# Changing a nanobody against a DUF3090 family protein

The target is a DUF3090 family protein from a Chloroflexota bacterium: MTLDLGTARGVDARAIGKPGERTFQLRVVGATEEAAALWLEKQQLQALSLAFSQVLAQTGGEDTPATDLAFFPDPPDADVHVGRMAVGYDPADKTVVIQAYDLTSDEDGAPDILMRITSVDVAQLSTRLKEMIAGGRPTCPLCGVPLDSSGHTCIRSNGHSEQPVPRDRMEDDDSEAQR

The starting nanobody: QVQLQESGGGLVQAGGSLRLSCAASERISSFFQMGWFRQGPGKEREFAAAIGTIIGVTYYADSVKGRFTISRDNDKNTVYLQMNSLKPDDTAVYYCAASKEVFIDRDGIVPFGDYWGQGTQVTVSS

Predicted complex (target, then binder):
């Protein structure tokens, strides 16, 4: 049975726990005030952040300062550990559409959660997701990779790709950036 | 209606190289992802490579890592697959695929295609 949250009235994300042991939560309050918490692995968080970045780029939007919900119920109406999700963009409504499946759910069936997130919330969530991925460290504005004290060589500075810069330059070292 | 057109397939000896092209009928930046799947004789279609059309993150099946390179040219609405060090097991029909959704499992992005080309034959002789 699908919990259809409609267009979210509020959404935020947070990391819980110590660095290296963090768990990640997307918190959503639906159009009729049902609340859902969606728990994500770091790789899922990274994938979602990339999807939001692509939506913002396609629509001429940019990251905006992150916001937090003033209130979120404990327990929420749904508490989902995400096994799989589908992320798309509806240009007519200017919303990101997310279908989420709990770890235990059959991925051939209906999603456990269906939600729409406005472009405004995508922009502020995108900031928070990048911060959570970085563990609070600043990120490279070109590729989103966390910056640390050891430095960062950005493959996108060679043009148009996120390919690592190899020490041996005889092969197609950063060939996607030159295309 | 989205159309994908592959080209560049053909016959090549083992150890050789080919470059596949996939031209899209609309701007490739309108997709979340484009990529290549392949289907060998008597086998199921399998993922080979994918690229995010704006951000440019690449993703490869283990069987082609280090030998295949996917790239894009947004100005030409085209995605390329450079295939090096080809093996007879690489013999397949190669399909270009694109998606306006991204699927995410516990390990991250799942390669998926909403739109498919007609395929181009690659034959690697021993």
């Amino acid at each position: 049975m699908t919990l259809d949250l409609g267009t979210a009235r509020g959404v935020d994300a947070r990391a819980i726990g110590k660095p290296g042991e963090r768990t990640f939560q997307l918190r959503v309050v639906g159009a009729t005030e049902e609340a859902a918490a969606l728990w994500l692995e770091k790789q899922q968080l990274q994938a979602l952040s990339l999807a939001f970045s692509q939506v913002l780029a396609q629509t001429g939007g940019e990251d905006t300062p992150a916001t937090d919900l003033a209130f979120f119920p404990d327990p929420p109406d749904a508490d989902v550990h995400v096994g799989r999700m589908a992320v798309g963009y509806d240009p007519a409504d200017k919303t990101v559409v997310i279908q989420a499946y709990d770890l235990t759910s059959d991925e051939d069936g209906a999603p456990d959660i269906l939600m729409r997130i406005t472009s405004v919330d995508v922009a502020q969530l995108s900031t928070r997701l990048k911060e959570m991925i970085a563990g609070g460290r600043p990120t490279c504005p070109l590729c989103g990779v966390p910056l640390d004290s050891s430095g960062h060589t950005c493959i996108r500075s060679n043009g148009h790709s996120e390919q690592p810069v190899p020490r041996d330059r005889m092969e197609d070292d950063d060939s996607e950036a030159q295309r | 209606q989205v159309q994908l057109q592959e080209s560049g397939g053909g016959l090549v000896q083992a150890g050789g190289s080919l470059r596949l092209s996939c031209a899209a009928s609309e701007r490739i930046s309108s997709f979340f992802q484009m990529g290549w799947f392949r289907q060998g004789p008597g086998k199921e279609r399998e993922f080979a490579a994918a690229i995010g059309t704006i951000i440019g993150v690449t993703y490869y099946a283990d069987s082609v890592k280090g030998r295949f390179t996917i790239s894009r040219d947004n100005d030409k609405n085209t995605v390329y697959l450079q295939m090096n060090s080809l093996k007879p097991d690489d013999t397949a029909v190669y399909y270009c695929a694109a998606s306006k959704e991204v699927f995410i499992d516990r390990d991250g992005i799942v390669p998926f295609g909403d739109y498919w080309g007609q395929g181009t034959q690659v034959t690697v002789s021993s």

The site combines a target helix, Q43 to Q58, with a strand, G83 to Y89. The binder's CDR1 and CDR2 meet the helix, while CDR3 pairs backbone to backbone with the strand and also reaches the helix. Numbering is sequential along each chain, with no antibody scheme.

All complexes here are modeled, so structures and binding outcomes are predictions rather than measurements. Each step changes the baseline, meaning the best binder so far, and is compared with it.

## Step 1: K100→V and I104→T

K100→V with I104→T decreases predicted affinity. In CDR3, position 100 only grazes the target either way. I104 rests against target Q44, A47 and M85, whereas threonine keeps just the backbone hydrogen bond to M85, and the pose shifts. Lost hydrophobic packing is a plausible cause, though the changes aren't separated.

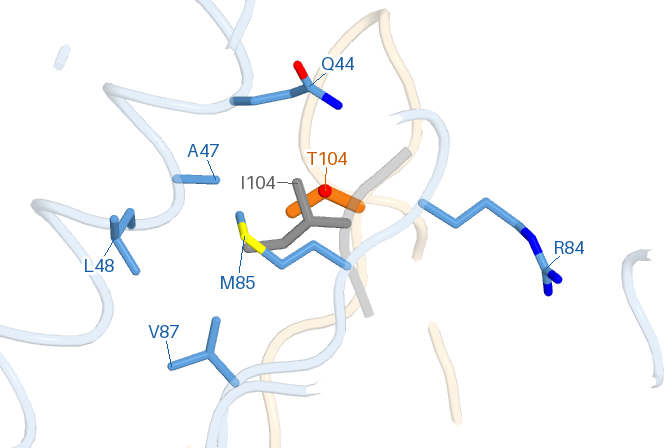
I104→T near target Q44, A47 and M85, with the old side chain gray, the new one orange and target residues blue. Only one of the repeated predictions is pictured each time, with dashes for its possible hydrogen bonds; the text counts only contacts that most of the models share.

## Step 2: D105→E and I109→G

Changing CDR3 by D105→E and I109→G lowers predicted affinity. The longer glutamate forms a salt bridge with target R84 but also approaches the negative target E107. Glycine gives up the packing on target A47, and the binder repositions. Either drawback could outweigh the new charge pair.

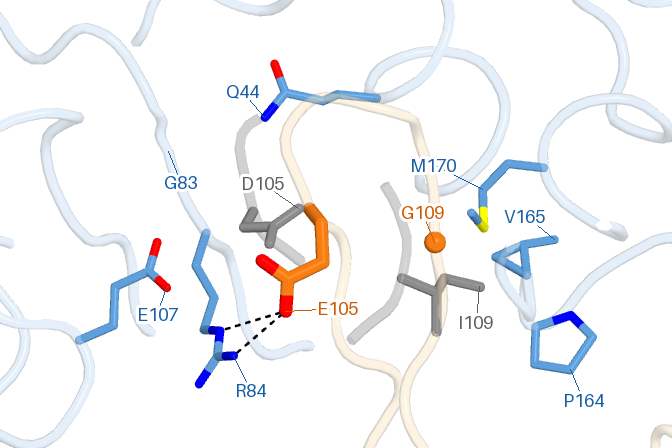
D105→E and I109→G with target Q44, R84 and E107.

## Step 3: I54→R

With I54→R in CDR2, predicted affinity decreases. Isoleucine lies against target Q54 and Q58. Arginine instead meets A57 and Q58 and hydrogen bonds to the A57 backbone. In this setting, the new bond may not repay the lost Q54 contact.

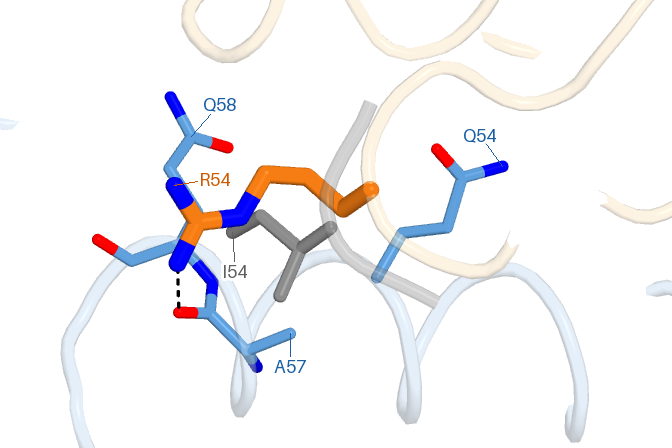
I54→R beside target Q54, A57 and Q58.

## Step 4: E101→G

E101→G decreases predicted affinity, so the starting design remains the baseline. This CDR3 glutamate packs against target V87, which glycine only brushes. Glycine may also loosen the backbone beside the paired strand.

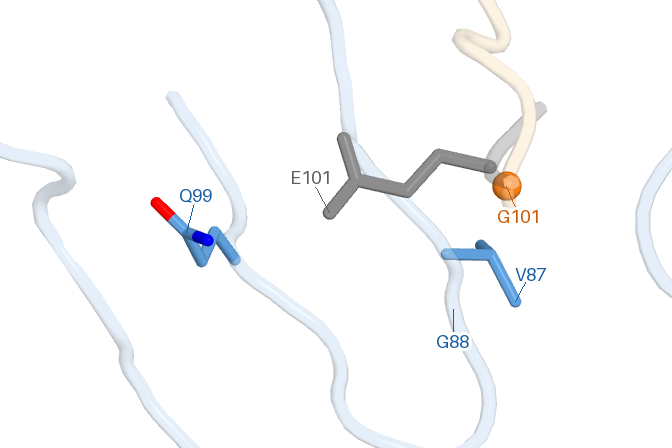
E101→G near target V87, G88 and Q99.

## Step 5: G52→L

G52→L brings a large increase in predicted affinity and is carried forward. The leucine itself only skims target L50 and Q54, but other binder residues engage Q54: F32 packs against it, and T53 and the I55 backbone hydrogen bond to it. Backbone bonds from binder S29 to target Q58 and binder D105 to target Q44 disappear. The benefit looks indirect, perhaps from leucine settling CDR2 into a shape that fits the helix.

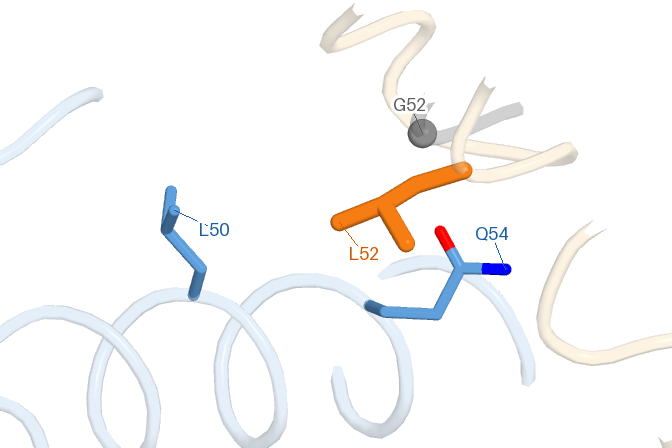
G52→L beside target L50 and Q54.

## Step 6: V102→R and I109→D

After V102→R and I109→D, predicted affinity falls sharply. Position 102 keeps its backbone bond to target V87 and position 109 still meets target A47, although the pose moves. Those contacts don't explain the drop. One possibility is the cost of stripping water from charges placed against nonpolar surface.

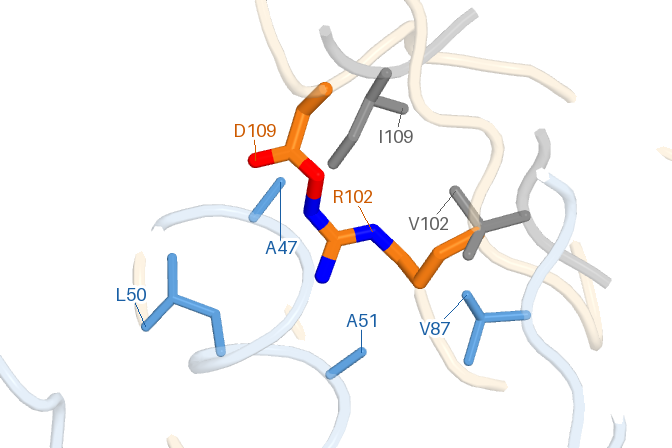
V102→R and I109→D with target A47, L50, A51 and V87.

## Step 7: D105→Q and R106→F

D105→Q plus R106→F causes a large decrease in predicted affinity. Glutamine gains packing against target R84. Phenylalanine still touches target G83 and L103, but arginine's salt bridge to target E41 and its backbone bond to G83 are gone. Losing that polar anchor is the likelier explanation, though neither change is tested alone.

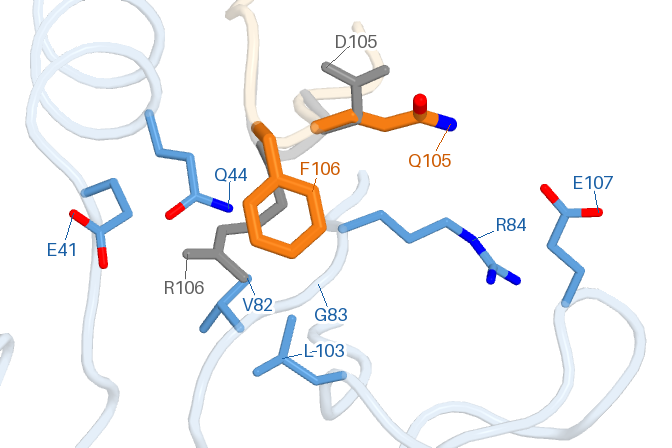
R106→F and D105→Q near target E41, G83, R84 and L103.

## Step 8: F32→L and V102→I

Together, F32→L and V102→I increase predicted affinity, and both join the baseline. In CDR1, leucine keeps packing on target Q54 and V55 but gives up A51, G88 and a backbone bond to Q54. Binder I102 now covers target A51 while staying paired with V87, so the two side chains may share the space better. Binder S29 also regains its bond to target Q58, and binder I109 reaches target L50.

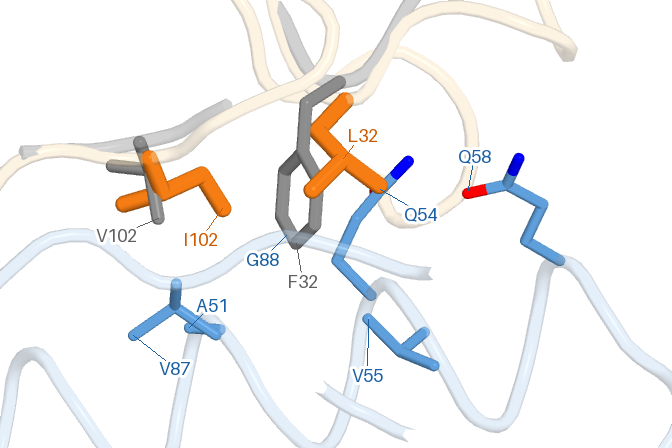
F32→L and V102→I among target A51, Q54, V55 and V87.

## Step 9: S30→T and I55→G

S30→T with I55→G reduces predicted affinity. Position 30 hardly reaches target Q58 with either residue. Glycine at 55 preserves the backbone bond to target Q54 but removes the packing against S53 and Q54, and the pose shifts. The missing side chain is the more obvious suspect.

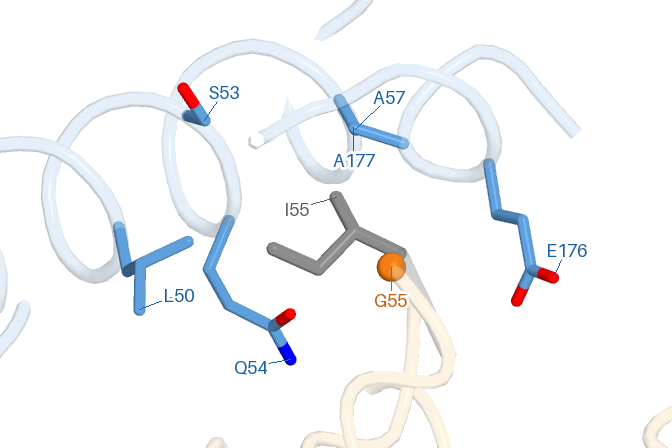
I55→G near target L50, S53, Q54 and A57.

## Step 10: F31→T and T53→H

F31→T and T53→H leave predicted affinity about the same, and neither is kept. Binder T31 gains a backbone hydrogen bond to target Q58, while histidine loses the bond that T53 makes to target Q54. These effects may cancel, or both may be small.

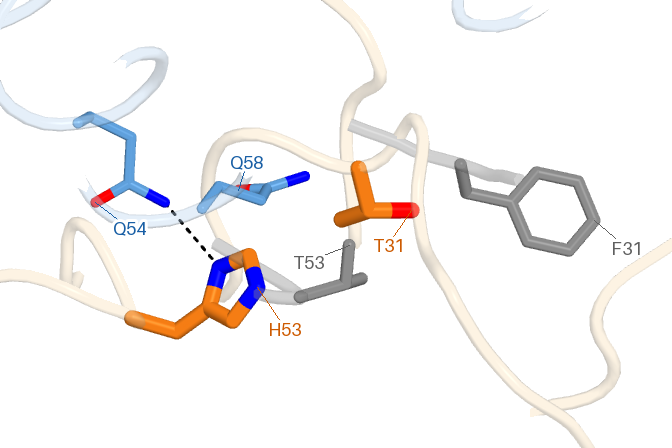
F31→T and T53→H beside target Q54 and Q58.

## Step 11: L52→H and D107→S

With L52→H and D107→S, predicted affinity decreases greatly. Before and after, position 52 makes only glancing contact with target L50 and Q54, as does position 107 with target Q43, so direct contacts offer little explanation. A need for nonpolar bulk at 52 would fit both this result and step 5, but D107→S may contribute.

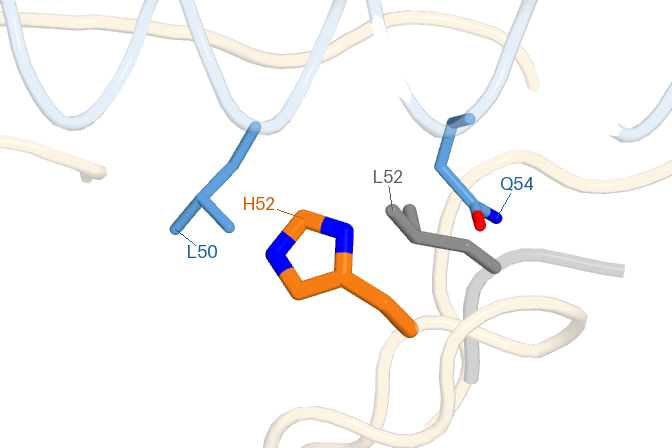
L52→H next to target L50 and Q54.

## Step 12: S30→T and T53→S

Pairing S30→T with T53→S leaves predicted affinity essentially unchanged, and the baseline stays. Position 30 remains peripheral, and serine loses the hydrogen bond to target Q54. Bonds from binder S29 to target Q58 and binder E101 to target Q99 also go, apparently at little cost. Tolerance of S30→T here points further toward I55→G as the problem in step 9.

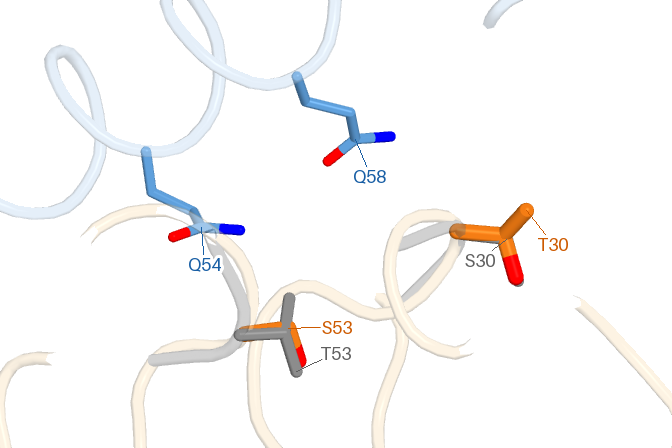
T53→S and S30→T near target Q54 and Q58, with the old binder laid onto the new pose.

## Step 13: I54→R and I109→L

I54→R combined with I109→L raises predicted affinity, giving a new baseline. Arginine retains isoleucine's contacts with target Q54, A57 and Q58 and adds a hydrogen bond to the A57 backbone. Binder L109 holds target A47 but leaves L50, which binder L52 now packs against. Binder T53 adds a backbone bond to target Q54.

Unlike in step 3, arginine gains its bond without sacrificing Q54, perhaps because CDR2 now contains L52. The improvement could also come from I109→L.

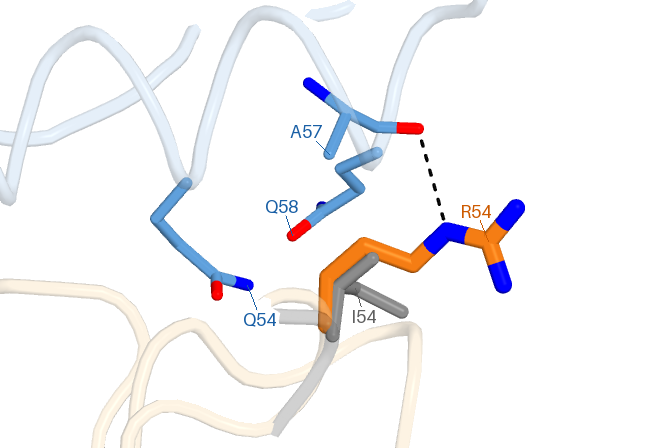
I54→R with target Q54, A57 and Q58.

## Step 14: R54→I and I102→N

The reversal R54→I, made alongside I102→N, decreases predicted affinity. The bond to the target A57 backbone disappears. Asparagine keeps the contacts with target A51 and V87 but swaps packing on Q54 for a hydrogen bond. Binder L32 loses its packing on target Q54 and V55, and binder T53 loses a bond to Q54. A polar residue may disturb this cluster, though the reversal could share the blame.

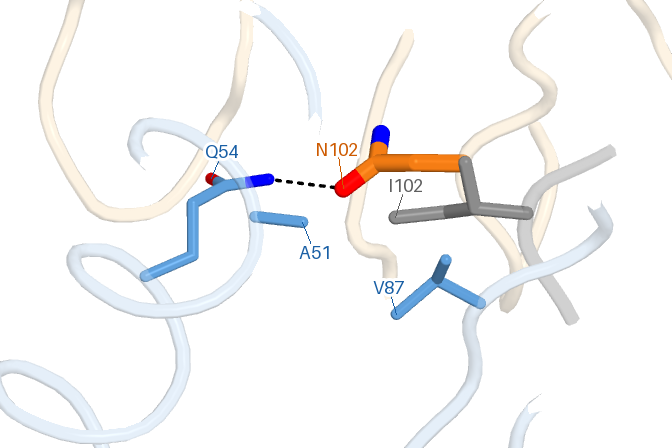
I102→N among target A51, Q54 and V87.

## Step 15: S29→G and S30→R

Predicted affinity holds roughly steady with S29→G and S30→R, which are not adopted. Both CDR1 positions sit at the fringe by target Q58 before and after. Binder R54 loses its bond to the target A57 backbone, suggesting that this bond alone is worth little.

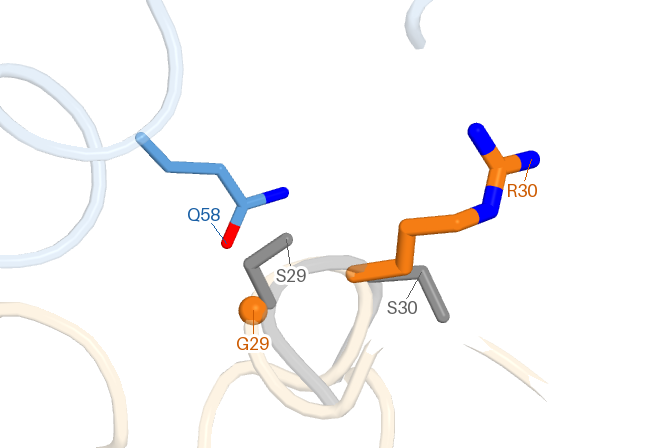
S29→G and S30→R near target Q58.

## Step 16: F103→Y

F103→Y makes no appreciable difference to predicted affinity, so phenylalanine stays. Either ring lies against target A86, and the added hydroxyl finds no evident partner.

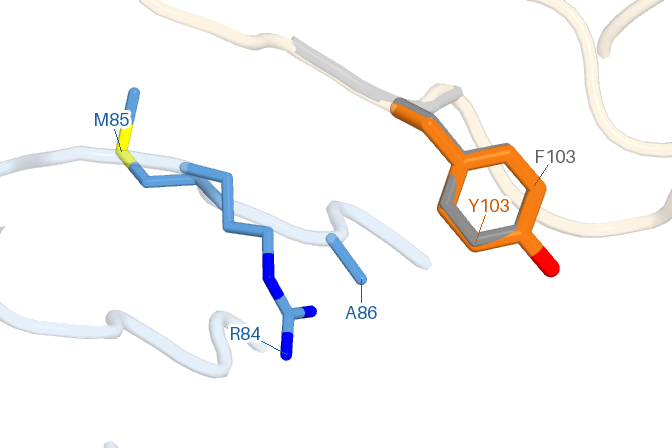
F103→Y beside target R84, M85 and A86.

## The resulting design

The best design is the baseline from step 13: QVQLQESGGGLVQAGGSLRLSCAASERISSFLQMGWFRQGPGKEREFAAAILTRIGVTYYADSVKGRFTISRDNDKNTVYLQMNSLKPDDTAVYYCAASKEIFIDRDGLVPFGDYWGQGTQVTVSS

It carries F32→L, G52→L, I54→R, V102→I and I109→L. Its predicted affinity is far higher than the starting nanobody's, and its interface is modeled with confidence.

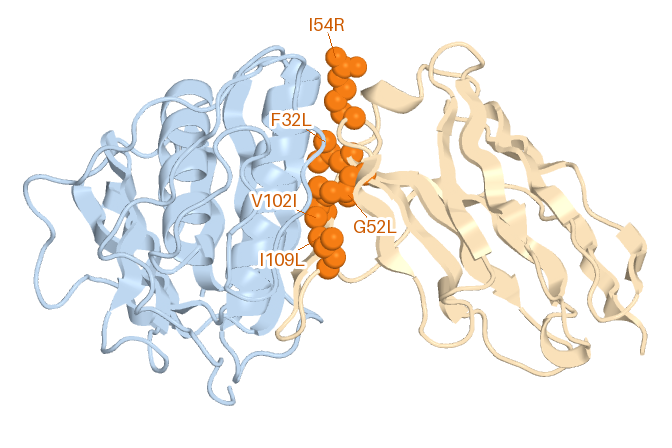
The final complex, with the target pale blue, the binder pale orange and side chains that differ from the start as orange spheres.

## What this target wants from a binder

Along the strand, the predictions favor a CDR3 whose backbone pairs with target V87, M85 and G83 through binder positions 102, 104 and 106. They favor aliphatic side chains at 102, 104 and 109, facing the helix around target A47 and A51, and arginine at 106 opposite target E41. Binder position 101 does better with glutamate than glycine, and 103 accepts phenylalanine or tyrosine.

On the helix, the favored binder surrounds target Q54 with packing and hydrogen bonds. Binder L52 has the clearest support as a single change, with L32 and I55 supplying nonpolar contact nearby. Arginine at 54 depends on context, and binder positions 29 to 31 and 53 look tolerant.

The predictions disfavor glycine in place of packing side chains, and polar or charged residues at binder positions 52, 102, 104 and 109, although much of that evidence comes from paired changes. An added hydrogen bond or salt bridge does not reliably raise predicted affinity here, especially when packing is lost with it.